Recognition of ribosomal protein uL6 by a designed minibinder

The target is bacterial large ribosomal subunit protein uL6: MSRIGKKPITVPGGVKVNLDPKKHRIDIEGPKGKLSYEYRPEVSVQWDESEKRIVCTIPEAQMKLGQMRAYWGTVRSRIQNMVTGVTDGYEKKLEIIGVGWNAQPQGKTLRLNIGYCHPVDLTPPPLVEFAVNGQLVTVQGPDKQAVGEFAAVIRSKRPPEPYNGKGIKYTDEIIIRKQGKVFGS

The starting design is a 92-residue minibinder: DEYYYYLRPAYYMKKYGKDDLYNRFMELYEKMKNKYKFILARAYWFFRVLGGNAEKAYEQFMFFYKDELSEEDRERFKEMFELMGELERLLQ

Modelled complex:
Amino acid sequence: MSRIGKKPITVPGGVKVNLDPKKHRIDIEGPKGKLSYEYRPEVSVQWDESEKRIVCTIPEAQMKLGQMRAYWGTVRSRIQNMVTGVTDGYEKKLEIIGVGWNAQPQGKTLRLNIGYCHPVDLTPPPLVEFAVNGQLVTVQGPDKQAVGEFAAVIRSKRPPEPYNGKGIKYTDEIIIRKQGKVFGS
Amino acid sequence: DEYYYYLRPAYYMKKYGKDDLYNRFMELYEKMKNKYKFILARAYWFFRVLGGNAEKAYEQFMFFYKDELSEEDRERFKEMFELMGELERLLQ
């Protein structure tokens, strides 16, 4: 009836799941943080503690409705992202391209020197961190949306210019040293 | 292995038979694990993102966490970064 073929979410050891079905709220806590999500009430979420699995379902009658399938997929995706985020974390990498342009950490503030008469200072939201290595700025944290949003704010300050190629751009790959140094590969 | 998700430097130290590094790293971890919710898990991220440069990683980590750490624990974190750097050198 409501048992449908969407893949269960495997929860690693050391991750704590707190589920309140009446309030449609799930809290997920792992080594890198704690995240909370108030999910769509149309989606049923179950925590199978013995199997260490989170299962998202919708009633079989509602499987015909495109919007209900969309809610179902969104809720399942969001919870999977929370599990991954509190264990592995998320990152976005940005490259600053421009002669004399740079980024510098100033405590918890990221200072961008990107061709304006003044520096641009950006403070990340809670649980979002950054690191600067040369022209590369890496944004990281357990909340995929928060990481993506802060990275987008950074890029928005100087989007790549079509004329001269200057700007702040996402990288499309992770920079990996030869042989995967210290088994980061 | 469960260590991979929660304590990656210790996982690699044990996997590659670096027992002296593992033991010292775990000694530091055990002294701090109850005081610094999440901070311990995030330290490794700075180390990896900054290309295994322990000194640079510690510096930028401290921009975020210096004021949350006692003076004694700042030194413990410094040593934890140094142990991670030594592991990387030994595996080259």

The site spans two regions of the target. In one, the loops around Gly13 and Pro31 and the helical residues Thr87 and Asp88 meet the binder's first helix, with binder Phe38 and Ala41 alongside. In the other, the strand from Glu129 to Asn133 and its neighbours, including Pro105 and Gln140, face the binder's fourth and fifth helices.

All structures and binding effects described here are computed predictions, not experimental findings. Each mutant is made from, and compared with, the best design so far, called the parent.

Against the target, L50I makes for a better predicted binder. In the fourth helix, leucine and isoleucine both rest against target Ala131 and Asn133. Elsewhere, binder Tyr5 gains contact with target Pro31, and binder Trp45 with target Glu129, so the altered branching may subtly reseat the binder. This mutant becomes the parent.

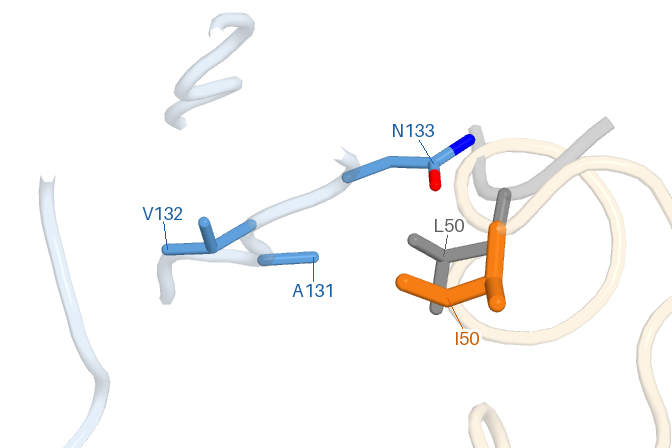
L50I beside target Ala131, Val132 and Asn133, with the old side chain gray, the new one orange and target residues blue. Only one of the repeated predictions is pictured each time, with dashes for its possible hydrogen bonds; a bond that most other predictions lack is treated as absent in the text.

With Y4F and G51L together, predicted affinity is roughly maintained. Binder Tyr4, in the first helix, only grazes target Asp88, and phenylalanine finds no lasting partner. At loop position 51, leucine brushes target Asn133 as lightly as glycine does. Both positions appear peripheral, and the parent is retained.

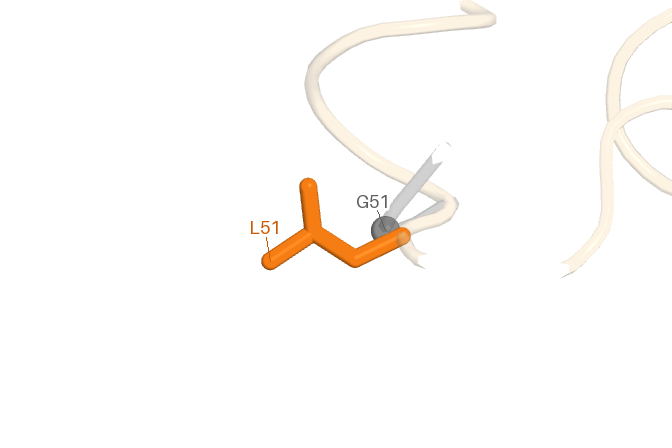
G51L, with no target residue near enough to be drawn.

For the R42Y mutant, predicted affinity falls sharply. Arg42, in the binder's fourth helix, forms a salt bridge with target Glu129 and a hydrogen bond to the backbone of target Lys32. The mutant cannot be placed reliably on the target, probably because a neutral, rigid ring cannot replace a flexible cation that links both partners.

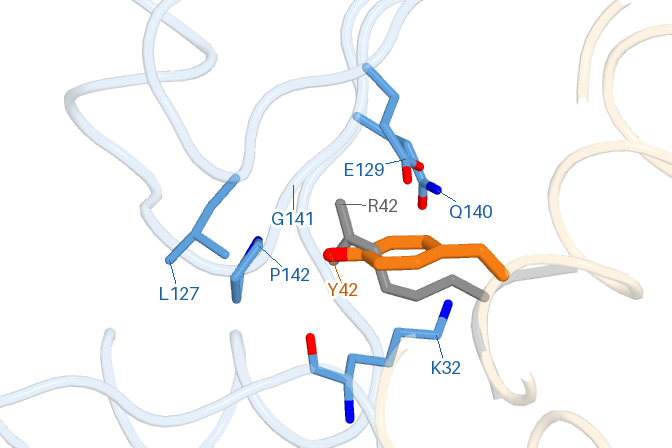
R42Y laid onto the parent's pose, near target Lys32, Leu127 and Glu129.

The W45F mutant is predicted to bind more strongly than the parent. One turn along the same helix, Trp45 donates a hydrogen bond to target Glu91 and lies against target Glu129, Phe130, Ala131, Thr138 and Gln140. Phenylalanine gives up the bond and here keeps only the Gln140 contact, so the contacts do not explain the gain. W45F is carried forward.

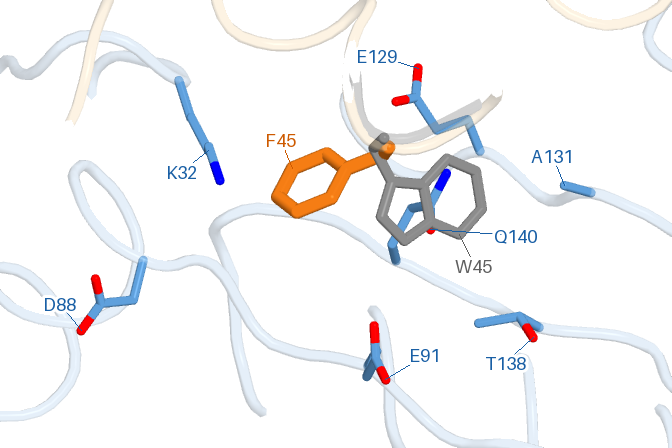
W45F among target Glu91, Glu129, Ala131, Thr138 and Gln140.

What F45H does to modelled binding is weaken it greatly. Where the phenyl ring leans on target Gln140, histidine offers a smaller, more polar ring, and no convincing bound arrangement emerges. Since tryptophan and phenylalanine are both accommodated, the position seems to need hydrophobic bulk as well as flatness.

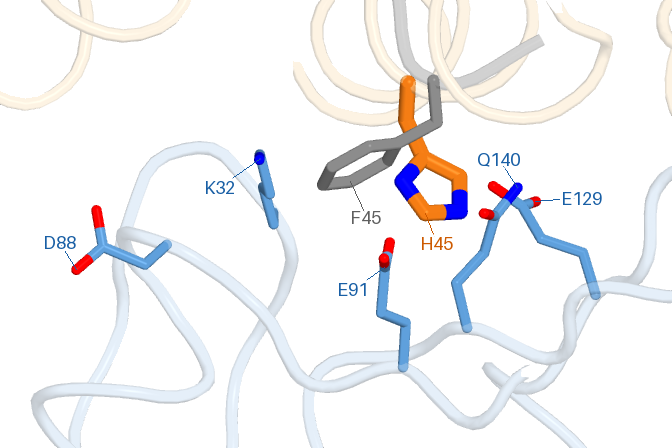
F45H laid onto the parent's pose, near target Glu91, Glu129 and Gln140.

R48Y in the binder produces much looser predicted binding. Arg48, also in the fourth helix, pairs with target Glu91 while lying near the like charge of target Lys93. Tyrosine scarcely reaches either. Binder Tyr5 also loses contact with target Thr87, and binder Arg42 loses a hydrogen bond to the backbone of target Leu127. The salt bridge apparently outweighs any repulsion from the lysine.

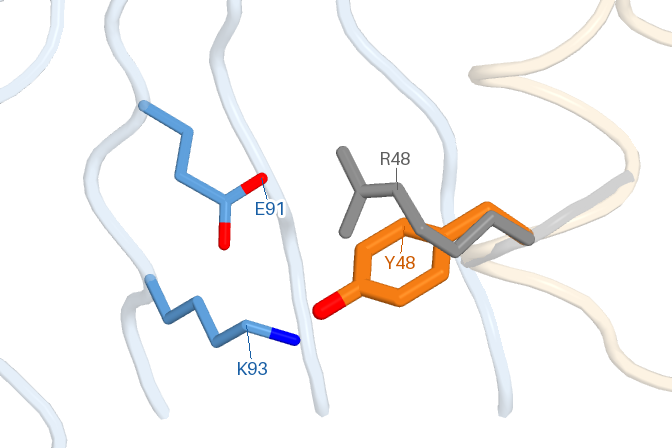
R48Y beside target Glu91 and Lys93.

Together, F46Y and Q60Y make for a far worse predicted binder. In the fourth helix, Tyr46 adds a hydrogen bond to target Glu129 but loses phenylalanine's contact with target Ala131, from which binder Val49 also parts. In the fifth helix, Tyr60 keeps glutamine's packing against target Pro105 and Val132 and its hydrogen bond to the Val132 backbone, and also reaches Ala131. Burying a hydroxyl can cost more than its hydrogen bond repays, but neither mutation can be blamed alone.

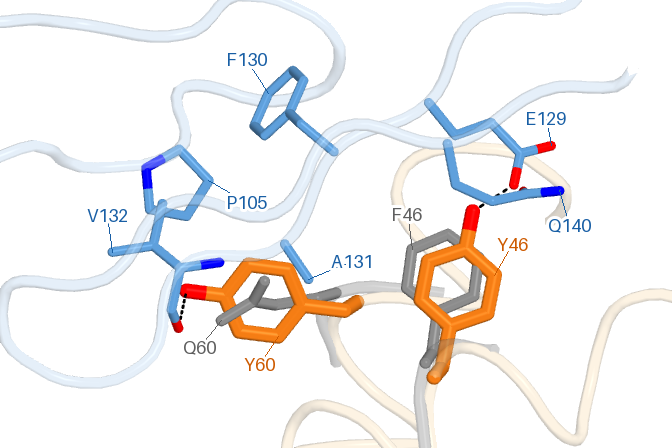
Q60Y and F46Y with target Pro105, Glu129, Ala131 and Val132.

With F64E, computed affinity is severely worsened. Phe64, in the binder's fifth helix, lies against target Lys108, Glu129 and Phe130, whereas the mutant has no dependable placement. Although glutamate could in principle pair with the lysine, losing the ring and bringing a negative charge toward Glu129 probably matter more.

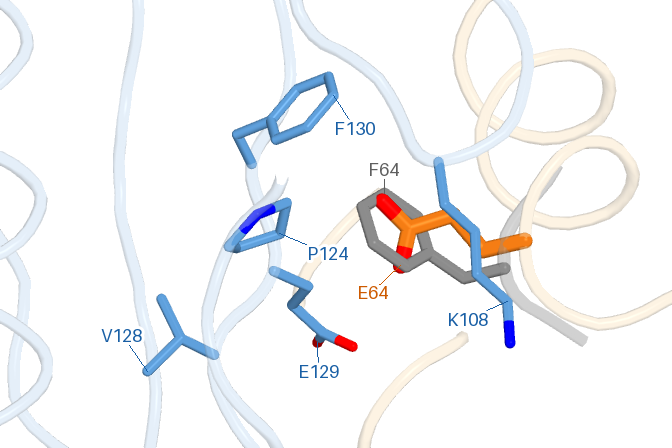
F64E laid onto the parent's pose, near target Lys108, Glu129 and Phe130.

For the Q60N mutant, predicted affinity falls relative to the parent. Asparagine keeps the amide but is one methylene shorter. It only skims target Pro105, Ala131 and Val132, and the hydrogen bond to the Val132 backbone disappears. Reach therefore seems important, and a new contact between binder Arg42 and target Leu127 does not compensate.

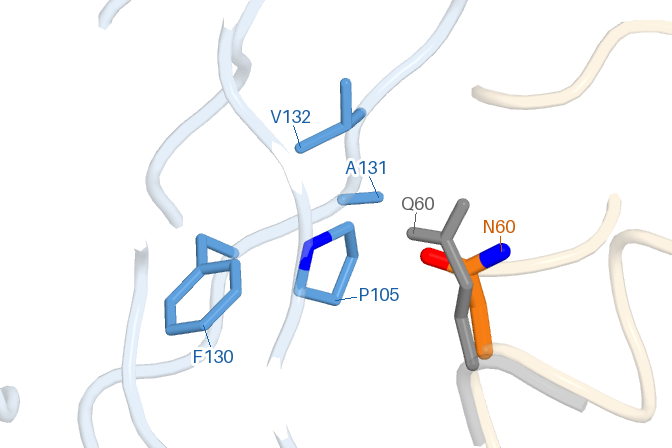
Q60N beside target Pro105, Ala131 and Val132.

The F46N mutant is expected to bind far more weakly than the parent. Binder Phe46 covers target Glu129 and Ala131, which asparagine hardly meets. The losses spread: binder Arg42 gives up its salt bridge to Glu129 and its hydrogen bond to target Leu127, and binder Tyr65 no longer rests on Glu129. The ring plausibly organizes its neighbours around that glutamate.

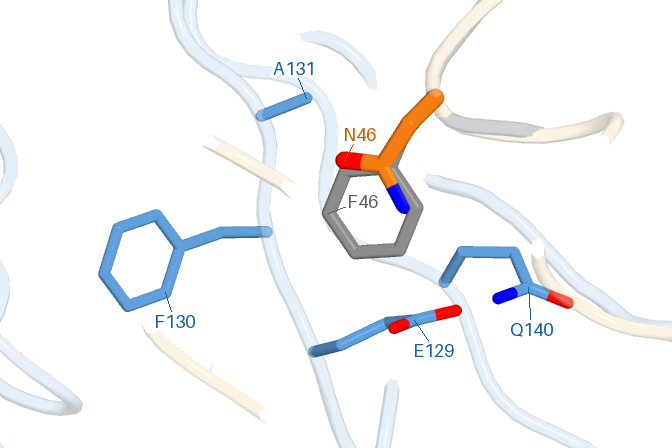
F46N beside target Glu129, Phe130, Ala131 and Gln140.

The predicted effect of F45D is to weaken binding drastically. A short carboxylate replaces the ring that meets target Gln140, and the complex can no longer be modelled with confidence. Aspartate removes hydrophobic surface and may also be repelled by target Asp88 and Glu129.

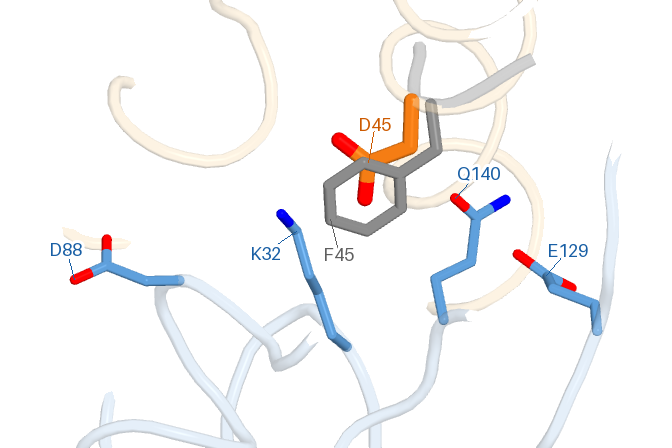
F45D laid onto the parent's pose, near target Asp88, Glu129 and Gln140.

Q60L with F64Y produces much looser computed binding than the parent shows, and the bound geometry is uncertain. Leucine cannot make glutamine's hydrogen bond to target Val132, while tyrosine adds a hydroxyl to the ring beside target Lys108, Glu129 and Phe130. Either change, or both, could be responsible.

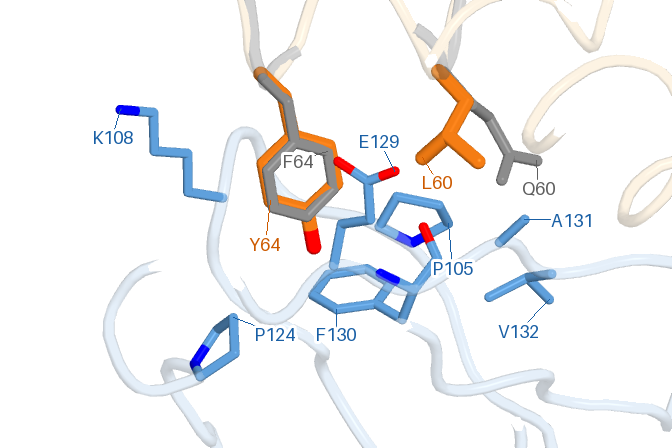
F64Y and Q60L laid onto the parent's pose, near target Pro105, Lys108, Phe130 and Val132.

Against the target, Y5R with F63N makes for a better predicted binder. In the first helix, Arg5 trades tyrosine's packing against target Pro12, Pro31 and Thr87 for a salt bridge with target Asp88, and binder Glu2 gains contact with target Gly13. In the fifth helix, Asn63 keeps phenylalanine's contact with target Gly107 but releases target Pro105. The new charge pair is a plausible explanation, though the mutations are not tested separately. Both pass into the parent.

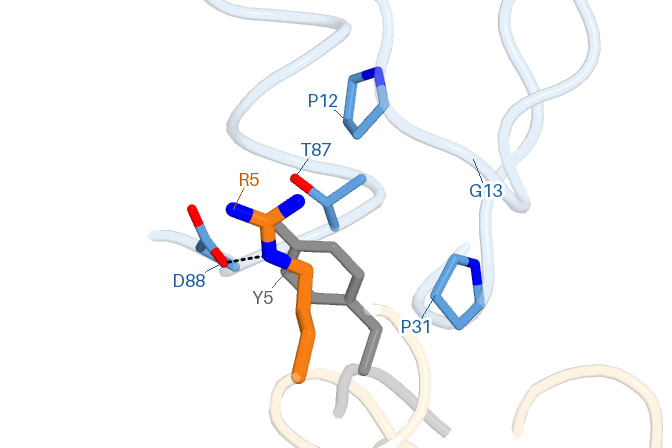
Y5R with target Pro12, Pro31, Thr87 and Asp88.

With F38A and N63H, predicted affinity is greatly worsened. The binder's loop residue Phe38 lies across target Glu29, Lys32 and Gly33, a surface that alanine only brushes. Histidine at 63 meets target Gly107 just as asparagine does. Binder Lys37 also loses its salt bridge to target Glu29, and binder Phe64 its contact with target Pro124. The contacts point toward the missing ring, without excluding a cost from histidine.

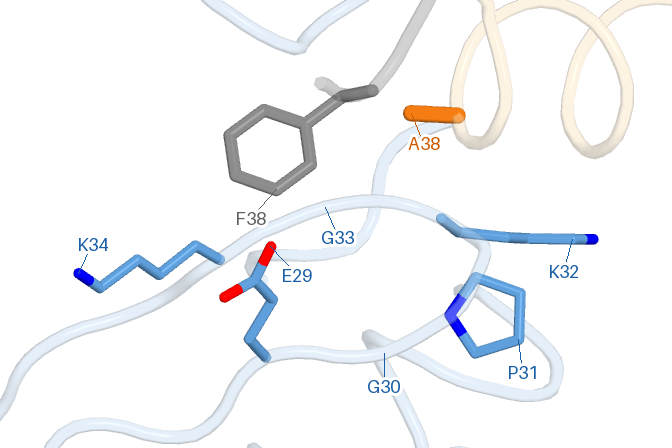
F38A beside target Glu29, Pro31, Lys32 and Gly33.

For the mutant carrying E2S and F45V, modelled affinity falls steeply, and no trustworthy complex results. In this parent, binder Glu2 touches target Gly13 and hydrogen-bonds to the backbone of target Gly14, while binder Phe45 now spans target Glu129, Phe130, Ala131, Thr138 and Gln140. Valine may be too small to cover that patch, but shortening residue 2 could also contribute.

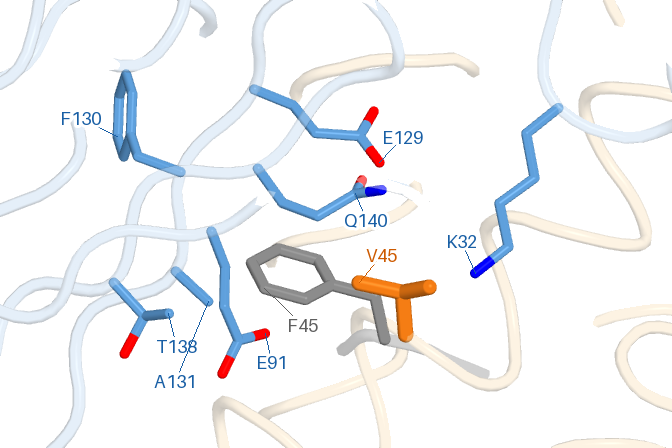
F45V laid onto the parent's pose, near target Glu129, Ala131, Thr138 and Gln140.

The K37Y mutant is predicted to bind about as strongly as the parent. This binder loop position exchanges a salt bridge with target Glu29 for packing against target Pro31. Aromatic rings often sit well on proline, and the two interactions may be of similar worth. The parent keeps Lys37.

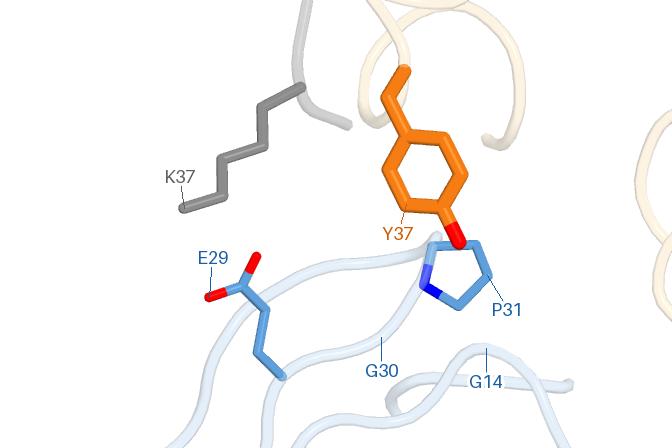
K37Y beside target Gly14, Glu29, Gly30 and Pro31.

The best design carries Y5R, W45F, L50I and F63N. Its interface is modelled with confidence, and it is predicted to bind far better than the starting design.

Its sequence is: DEYYRYLRPAYYMKKYGKDDLYNRFMELYEKMKNKYKFILARAYFFFRVIGGNAEKAYEQFMNFYKDELSEEDRERFKEMFELMGELERLLQ

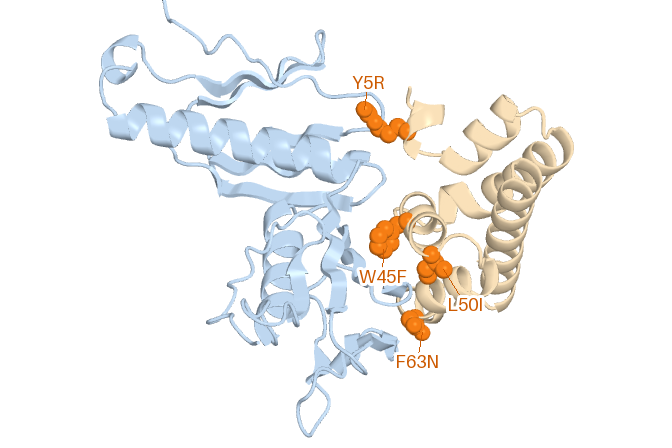
The whole final complex, with the target pale blue, the binder pale orange and the side chains changed by Y5R, W45F, L50I and F63N as orange spheres.

The predictions favor a binder that lays hydrophobic rings along the target strand from Glu129 to Ala131, with phenylalanine at binder positions 45, 46 and 64. Around these rings they favor polar side chains of matching charge and sufficient length: binder Arg42 for target Glu129 and the nearby backbone, binder Arg48 for target Glu91, and binder Gln60 for the backbone of target Val132. Isoleucine is preferred to leucine at binder position 50. Paired mutations give less direct support for binder Phe38 over target Glu29 to Gly33, and for binder Arg5 facing target Asp88 in combination with binder Asn63.

Binder positions 4, 37 and 51 tolerate the changes tried. The predictions argue against smaller polar or acidic residues in place of the central rings, tyrosine in place of Arg42 or Arg48, and a shorter amide at position 60. An extra hydrogen bond is no guarantee of improvement, since phenylalanine at position 45 is predicted to bind better than the tryptophan that makes one.